# Mutating an antibody Fv against a YciI family protein

The target is a YciI family protein from Telluribacter, possibly just one domain of it. The site is mostly helical: a stretch from Gln14 to Arg31 and a patch from His73 to Gly79.

Every structure and outcome here is computed, and no binding label has been tested by experiment.

Target sequence: MLYVIHAYDYTDEQALQRRLEVRPQHLETVRQLKADGHFVIGGALLSPDDQMIGSMMVVDFADETSLRQWLDHDPYVQGRVWEKIDVKPFREAKV

Starting Fv: VH: QVQLQQSGAELVKPGASVKLSCKASGYTSTQAIVNWVRQRPEQGLEWIGWILTFMGLPQYNEKFKGKATLTTDTSSSTAYMQLSRLTSEDSAVYFCARIEVKTSGHYWGQGTLVTVSA VL: DIVMTQSPATLSVTPGDRVSLSCRASQSVEIFVHWYQQKSHESPRLLIKYATTLDSGIPSRFSGSGSGSDFTLSINSVEPEDVGVYYCQNVFQGPLTFGAGTKLELK

In silico complex, binder last:
Amino acid sequence: MLYVIHAYDYTDEQALQRRLEVRPQHLETVRQLKADGHFVIGGALLSPDDQMIGSMMVVDFADETSLRQWLDHDPYVQGRVWEKIDVKPFREAKV
Amino acid sequence: QVQLQQSGAELVKPGASVKLSCKASGYTSTQAIVNWVRQRPEQGLEWIGWILTFMGLPQYNEKFKGKATLTTDTSSSTAYMQLSRLTSEDSAVYFCARIEVKTSGHYWGQGTLVTVSA
Amino acid sequence: DIVMTQSPATLSVTPGDRVSLSCRASQSVEIFVHWYQQKSHESPRLLIKYATTLDSGIPSRFSGSGSGSDFTLSINSVEPEDVGVYYCQNVFQGPLTFGAGTKLELK
Repeated sequence: MLYVIHAYDYTDEQALQRRLEVRPQHLETVRQLKADGHFVIGGALLSPDDQMIGSMMVVDFADETSLRQWLDHDPYVQGRVWEKIDVKPFREAKV
Repeated sequence: QVQLQQSGAELVKPGASVKLSCKASGYTSTQAIVNWVRQRPEQGLEWIGWILTFMGLPQYNEKFKGKATLTTDTSSSTAYMQLSRLTSEDSAVYFCARIEVKTSGHYWGQGTLVTVSA
Repeated sequence: DIVMTQSPATLSVTPGDRVSLSCRASQSVEIFVHWYQQKSHESPRLLIKYATTLDSGIPSRFSGSGSGSDFTLSINSVEPEDVGVYYCQNVFQGPLTFGAGTKLELK
């Protein structure tokens, strides 16, 4: 089952710095997710002035419960980078 | 401010194991990343691995898998590195480097000299 | 693994010189490079974060530039206390590899 994830960073003055510091660890977990066949596409959401302010991912999990359990162990969650995480079932448009 | 105090110098024989410590004091949090770095005599810096204190999640340079084991004790703000099956090639200064995630502060310990001699 | 190649290996200078130290990554690391100074018998000291950001307390004669795969640390007027070895580090992805270093020495 595909899910789209929109994650939004905290907005305090140090939020971007926290994201930058934890990013290598987050990317390592994403590489493992990809190796396990769960990752489709993802990246940073940008402000109009080209600063990272969040993330988007499309992932393949059996159900939302297993996805939420995986997200709880993401360095961006545990490191206070992502403040809010929106998860929706997702169907790719055929174009 | 954060200060890192590393454990004292080690003089050991080949085949031994040692456990090095890196204690953080001052304005610390539970959200830190601790990196370990080796510097052999007259040589450059080699990254060994990291551990995320808030997850207990280590990652290693492949070169050091099986040699180094990284752990942390968040209650004492101390990170540990165990070095196993030591040989003379492991004789070096071992540094810890801590990033306080909340402040983006970067701190280095004073280094621990490990000498492996027959 | 990302290889960080530093040049020159050794740089001999006179106080007051403007110098540039080169670091090249084997693939794009975007802005994710740190620069360190290590004086004799000391721990490394962070100088520059994320290619261009001067760390707190570092003298303004130090600056960093570059993005992608080519990076430069500049000292606009070398002081005698700047003697030491300078390292760049990939902080884009693990392993967080260092360059071999550039030794800065006085003539």

Numbering is sequential along each chain. Binder residues are marked heavy or light, and unmarked residues belong to the target. Each mutant is made from, and compared with, the best design so far.

## Mutant 1: light L96K

Light Leu96, in CDR-L3, only grazes Pro24. What does a lysine do here?

Result: The mutant is a far poorer predicted binder, with no reliable placement on the target. So marginal a contact hardly explains this; the long, charged side chain may disturb the antibody's own packing.

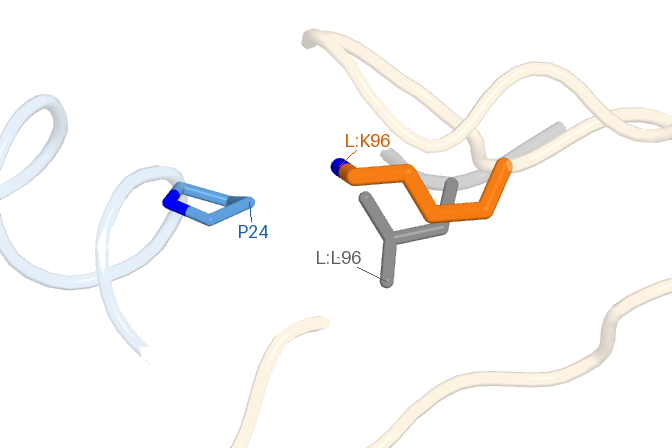
Light L96K beside Pro24, with the old side chain gray, the new one orange and target residues blue. Here and below, any dashes link polar atoms that lie close in one sampled model; the text follows the consensus of the predictions, so the two can differ.

## Mutant 2: heavy L52Y/I99V, light F32L

Heavy Leu52 rests against Gln25 and Pro75, heavy Ile99 against Glu21, and light Phe32 against Leu20 and Arg23. What follows from enlarging the first and shrinking the others?

Result: This is a much poorer predicted binder, and no dependable complex emerges. Crowding or lost packing could be responsible, but the mutations cannot be judged separately.

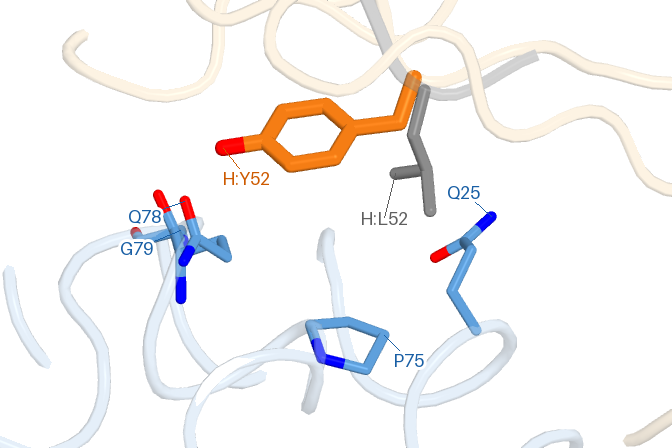
Heavy L52Y, overlaid on the earlier design's pose, with Gln25, Pro75, Gln78 and Gly79.

## Mutant 3: light L96F

Light Leu96 lies at the edge of Pro24. How does phenylalanine, also hydrophobic but larger, compare?

Result: It gives a far poorer predicted binder whose position is uncertain. The ring probably needs more room than is available.

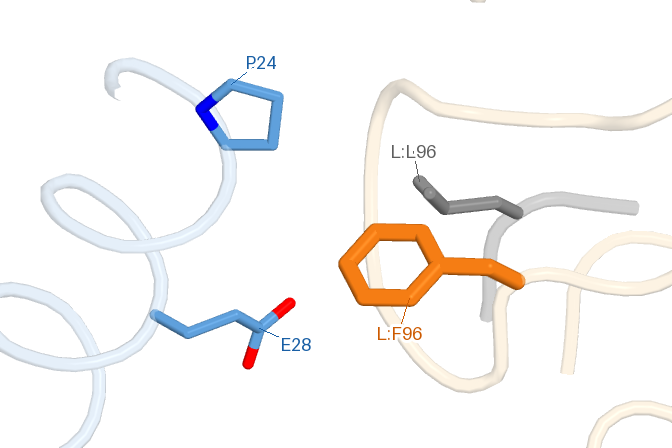
Light L96F with Pro24 and Glu28.

## Mutant 4: light E30Q

Light Glu30, in CDR-L1, forms a salt bridge with Arg23. How does the similarly shaped but neutral glutamine fare?

Result: The mutant is a much poorer predicted binder and finds no convincing orientation. Since little changes except charge, attraction to Arg23 is likely important.

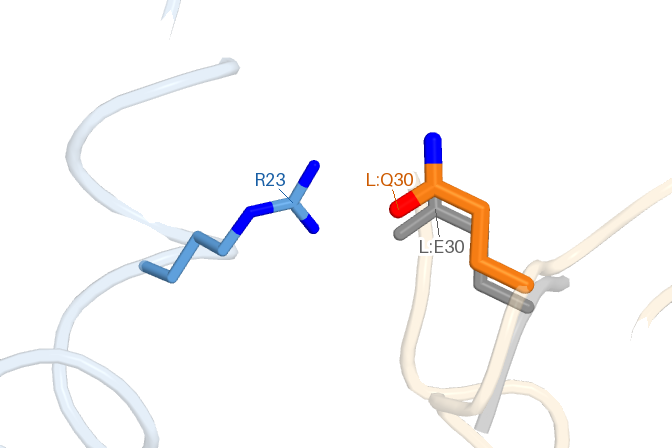
Light E30Q beside Arg23.

## Mutant 5: heavy I99V

Heavy Ile99, in CDR-H3, lies against Glu21. What happens when it alone is shortened by a carbon?

Result: This is about as good a predicted binder, and the starting design stays. Heavy Val99 still meets Glu21, and light Tyr50 gains packing there, while heavy Ile33 loses Val22. Either branched side chain seems adequate, so the loss in mutant 2 probably involves its other mutations.

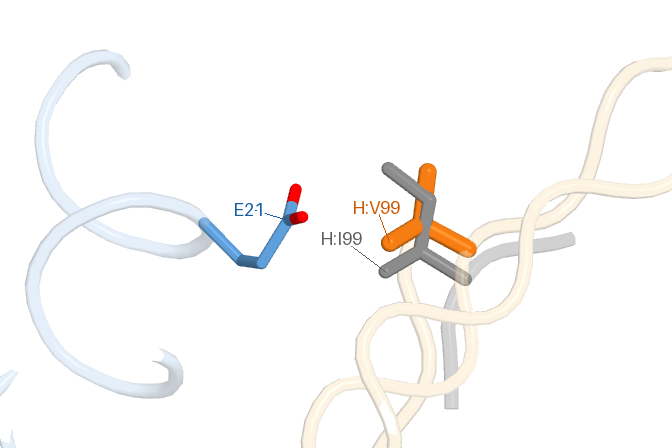
Heavy I99V beside Glu21.

## Mutant 6: heavy W50Y/M55D, light E30L

Heavy Trp50 covers Pro24 and Gln25, heavy Met55 touches His73, Asp74, Pro75 and Gln78, and light Glu30 pairs with Arg23. What do tyrosine, aspartate and leucine make of these contacts?

Result: Together they yield a far poorer predicted binder with no trustworthy pose. Losing the charge at light 30 might suffice, as in mutant 4, and heavy Asp55 could also repel Asp74.

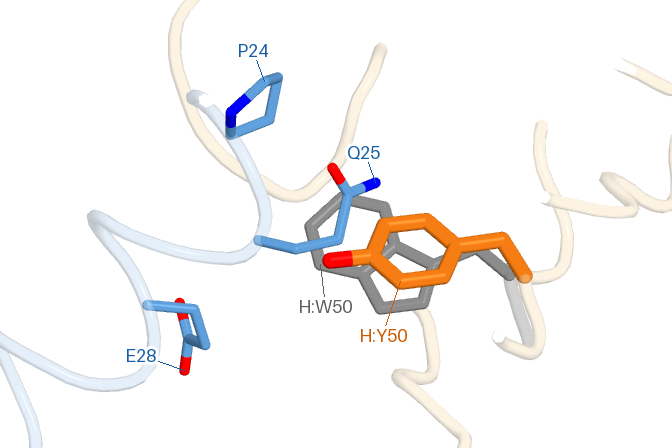
Heavy W50Y, superposed on the earlier design's pose, with Pro24, Gln25 and Glu28.

## Mutant 7: light F32R/F92Y/Q93D

Light Phe32 leans on Leu20 and Arg23. Light Phe92 brushes Arg23, Pro24 and Leu27, and light Gln93 skims Arg31. How does a more polar set perform?

Result: It is a much poorer predicted binder that cannot be placed reliably. Light Arg32 would bring positive charge near Arg23, a plausible cause, though not an isolated one.

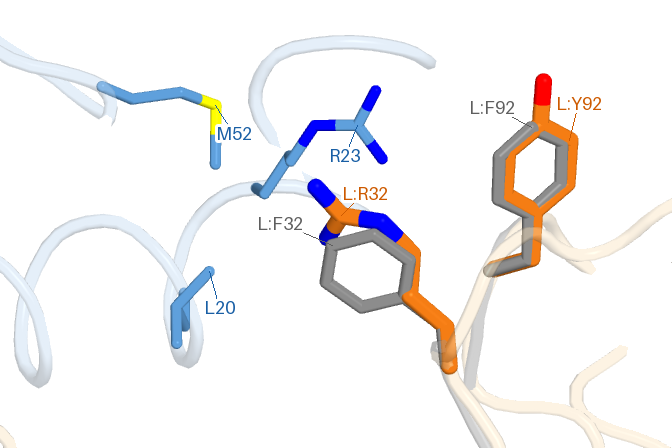
Light F32R and F92Y, overlaid on the earlier design's pose, with Leu20, Arg23 and Met52.

## Mutant 8: light L96Y

Light Leu96 makes only glancing contact with Pro24. What about tyrosine, a ring with a hydroxyl?

Result: Again the mutant is a far poorer predicted binder without a settled pose. Lysine, phenylalanine and tyrosine all reach farther than leucine, which suggests a tight space.

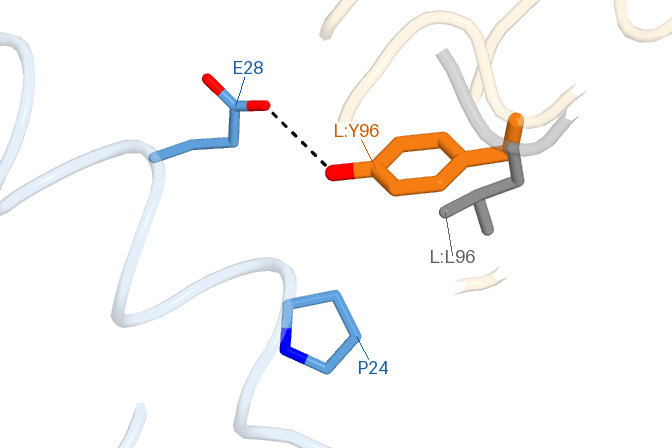
Light L96Y with Pro24 and Glu28.

## Mutant 9: light I31F

Light Ile31, in CDR-L1, has no consistent contact with the target. What does phenylalanine do in its place?

Result: The mutant is a better predicted binder and becomes the best design so far. Light Phe31 reaches Leu20, while light Phe92 now lies against Arg23 and hydrogen-bonds to it through its own backbone. Covering more of the hydrophobic leucine probably helps seat the light chain.

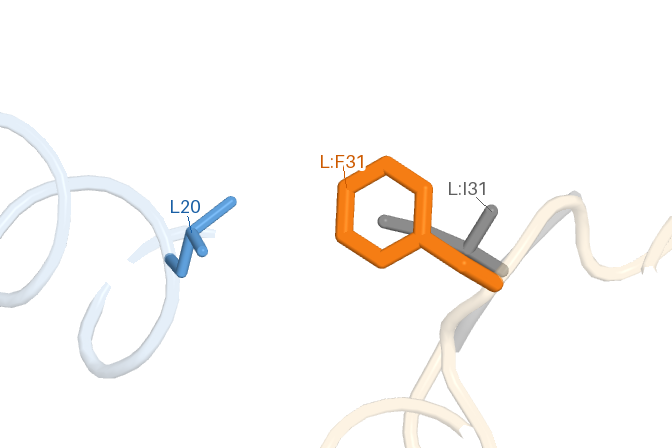
Light I31F beside Leu20.

## Mutant 10: light L96F

With light Phe31 in place, light Leu96 still scarcely meets Pro24. How does phenylalanine fare in this background?

Result: It makes a much poorer predicted binder, with no credible placement. The added Leu20 contact apparently does nothing to relieve the suspected crowding.

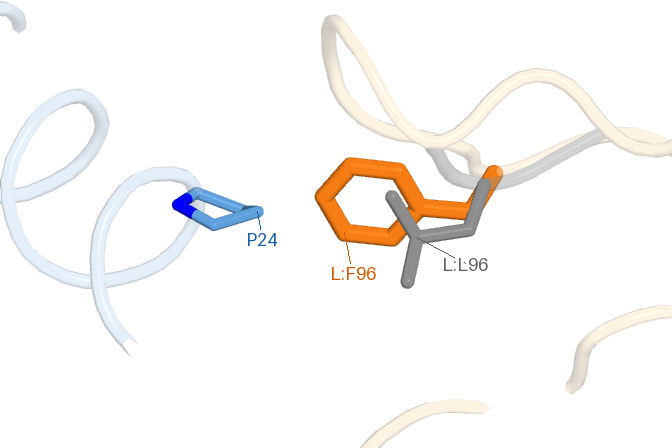
Light L96F beside Pro24.

## Mutant 11: heavy Q31D/S104G, light F32L

Heavy Gln31 hydrogen-bonds to the Gln78 backbone and touches Gly79 and Arg80. Heavy Ser104 contacts Gln17 and hydrogen-bonds to Glu21, while light Phe32 sits against Leu20 and Arg23. What comes of making all three smaller?

Result: A far poorer predicted binder emerges, its orientation unresolved. Aspartate and glycine lack side-chain hydrogen-bond donors, and leucine offers less surface than the ring. Any of these could contribute.

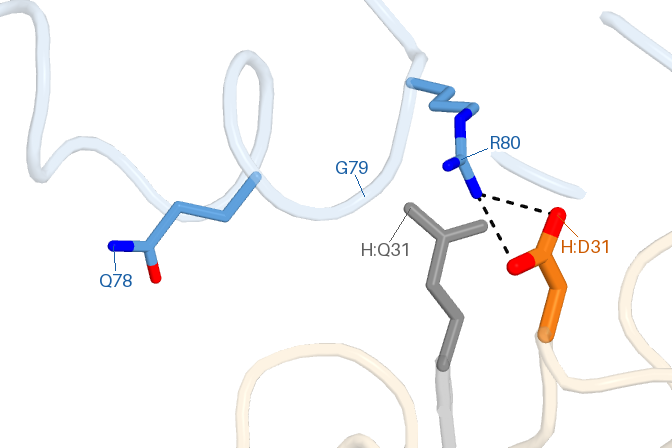
Heavy Q31D with Gln78, Gly79 and Arg80.

## Mutant 12: heavy Q31K/K102P, light F92E

Heavy Gln31 bonds to the Gln78 backbone beside Gly79 and Arg80, and heavy Lys102 grazes Gln14. Light Phe92 meets Arg23 through packing and a backbone hydrogen bond. How do lysine, proline and glutamate compare?

Result: This is a better predicted binder, and all three mutations are carried forward. Light Glu92 keeps the backbone bond and adds a salt bridge to Arg23. Heavy Lys31 retains the Gln78 bond and the Arg80 contact, heavy Pro102 brushes Gln14 and Arg18, and heavy Ser104 loses its bond to Glu21. The new charge pair is an appealing explanation, but it is never tested alone.

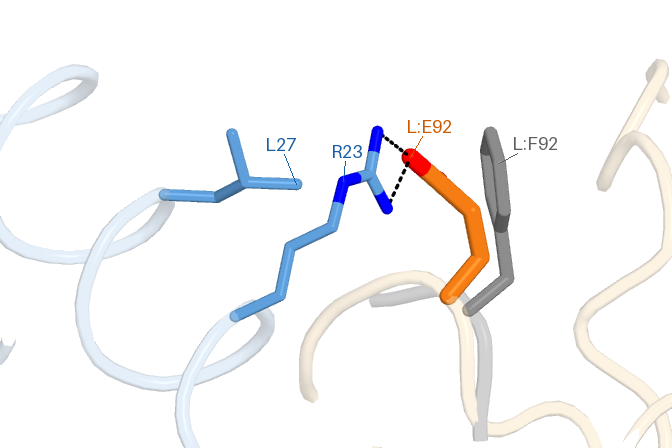
Light F92E with Arg23 and Leu27.

## Mutant 13: heavy W50T/F54T/Q59K

In CDR-H2, heavy Trp50 covers Pro24 and Gln25, heavy Phe54 lies over Gln78 and Gly79, and heavy Gln59 touches Glu28. What do two threonines and a lysine bring?

Result: The mutant is a much poorer predicted binder and lacks a dependable pose. Removing two broad rings probably costs more than any attraction between heavy Lys59 and Glu28 could return.

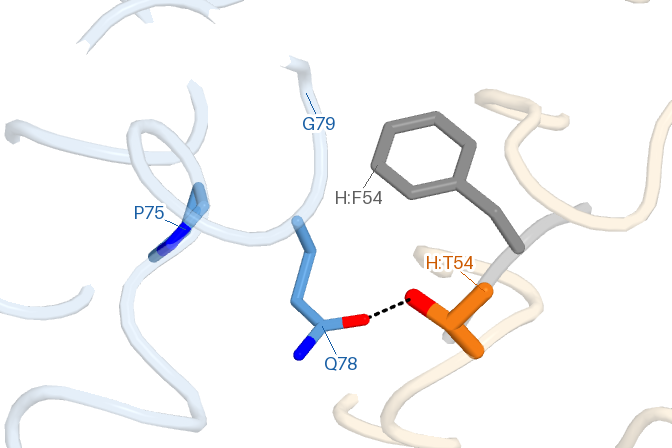
Heavy F54T with Pro75, Gln78 and Gly79.

## Mutant 14: light F31Y/F32Y/G94N

Light Phe31 touches Leu20, light Phe32 at this stage meets Leu20, Arg23 and Met52, and light Gly94 skims Arg31. What is the effect of two hydroxyls and an amide?

Result: They give a far poorer predicted binder, although it still docks. Both tyrosines keep Leu20, light Tyr32 hydrogen-bonds to Arg23 but loses Met52, and light Asn94 grazes Glu28. Heavy Ile33 gains Glu21, heavy Gln59 gains Gln25, and light Tyr50 bonds to the Leu20 backbone.

However, the backbone bond from light Glu92 to Arg23 disappears, as does a hydrogen bond from light Gln93 to Arg31. CDR-L3 may have shifted, though the contacts only partly explain so large a drop.

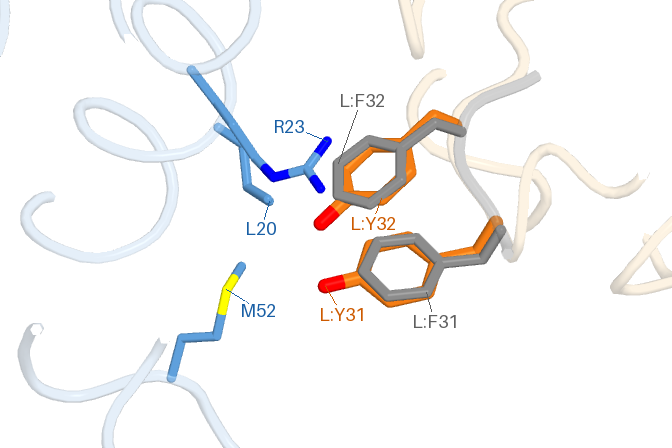
Light F32Y and F31Y with Leu20, Arg23 and Met52.

## Mutant 15: heavy P58S

Heavy Pro58, in CDR-H2, makes no lasting contact with the target. What does swapping its rigid ring for serine do?

Result: The mutant is a better predicted binder and is kept. Heavy Ser58 also stays clear of the target, but heavy Leu57 reaches Thr29, heavy Gln59 hydrogen-bonds to Glu28, and heavy Trp50 trades Pro24 for Glu28. A freer backbone probably lets these neighbours settle against the helix.

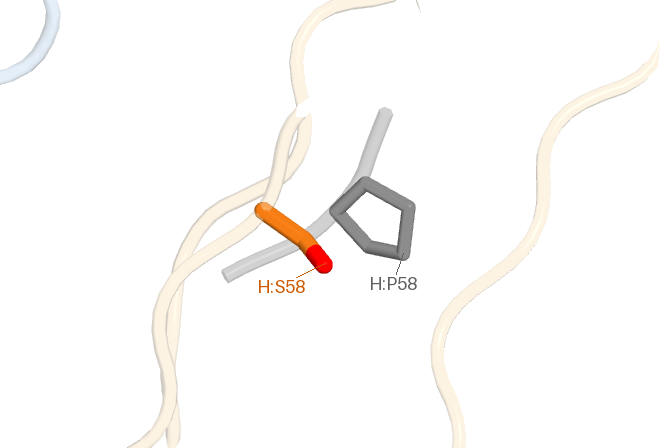
Heavy P58S, with no target residue near enough to be drawn.

## The final design

Mutant 15 is the best overall, carrying heavy Q31K/P58S/K102P and light I31F/F92E. It is a far better predicted binder than the starting design, with a confidently modelled interface.

Final Fv: VH: QVQLQQSGAELVKPGASVKLSCKASGYTSTKAIVNWVRQRPEQGLEWIGWILTFMGLSQYNEKFKGKATLTTDTSSSTAYMQLSRLTSEDSAVYFCARIEVPTSGHYWGQGTLVTVSA VL: DIVMTQSPATLSVTPGDRVSLSCRASQSVEFFVHWYQQKSHESPRLLIKYATTLDSGIPSRFSGSGSGSDFTLSINSVEPEDVGVYYCQNVEQGPLTFGAGTKLELK

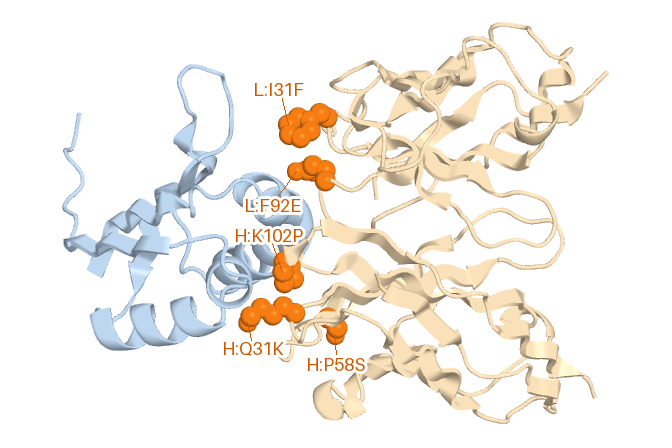
The final complex, with the target pale blue, the binder pale orange and side chains that differ from the start as orange spheres.

## What this target wants from a binder

Around Arg23 and Leu20, the predictions favor acids beside aromatic rings. Light Glu30 and Glu92 pair with the arginine, while light Phe31 and Phe32 cover the leucine. Single mutations support light Glu30 and Phe31 most directly.

Glu21 takes hydrogen bonds from heavy His106 and light Tyr50, plus packing from isoleucine or valine at heavy 99. Heavy Ile33 and Val101 cover Val22.

From Gln25 across to Gly79, the favored designs keep the large nonpolar side chains of heavy Trp50, Leu52, Phe54 and Met55. They also have a hydrogen-bond donor at heavy 31 for the Gln78 backbone, and serine at heavy 58 appears to help heavy Gln59 bond to Glu28.

The predictions argue against neutralizing light Glu30 or putting lysine, phenylalanine or tyrosine at light 96. Replacing light Phe32 or the large CDR-H2 side chains also looks risky, although those mutations appear only in combinations.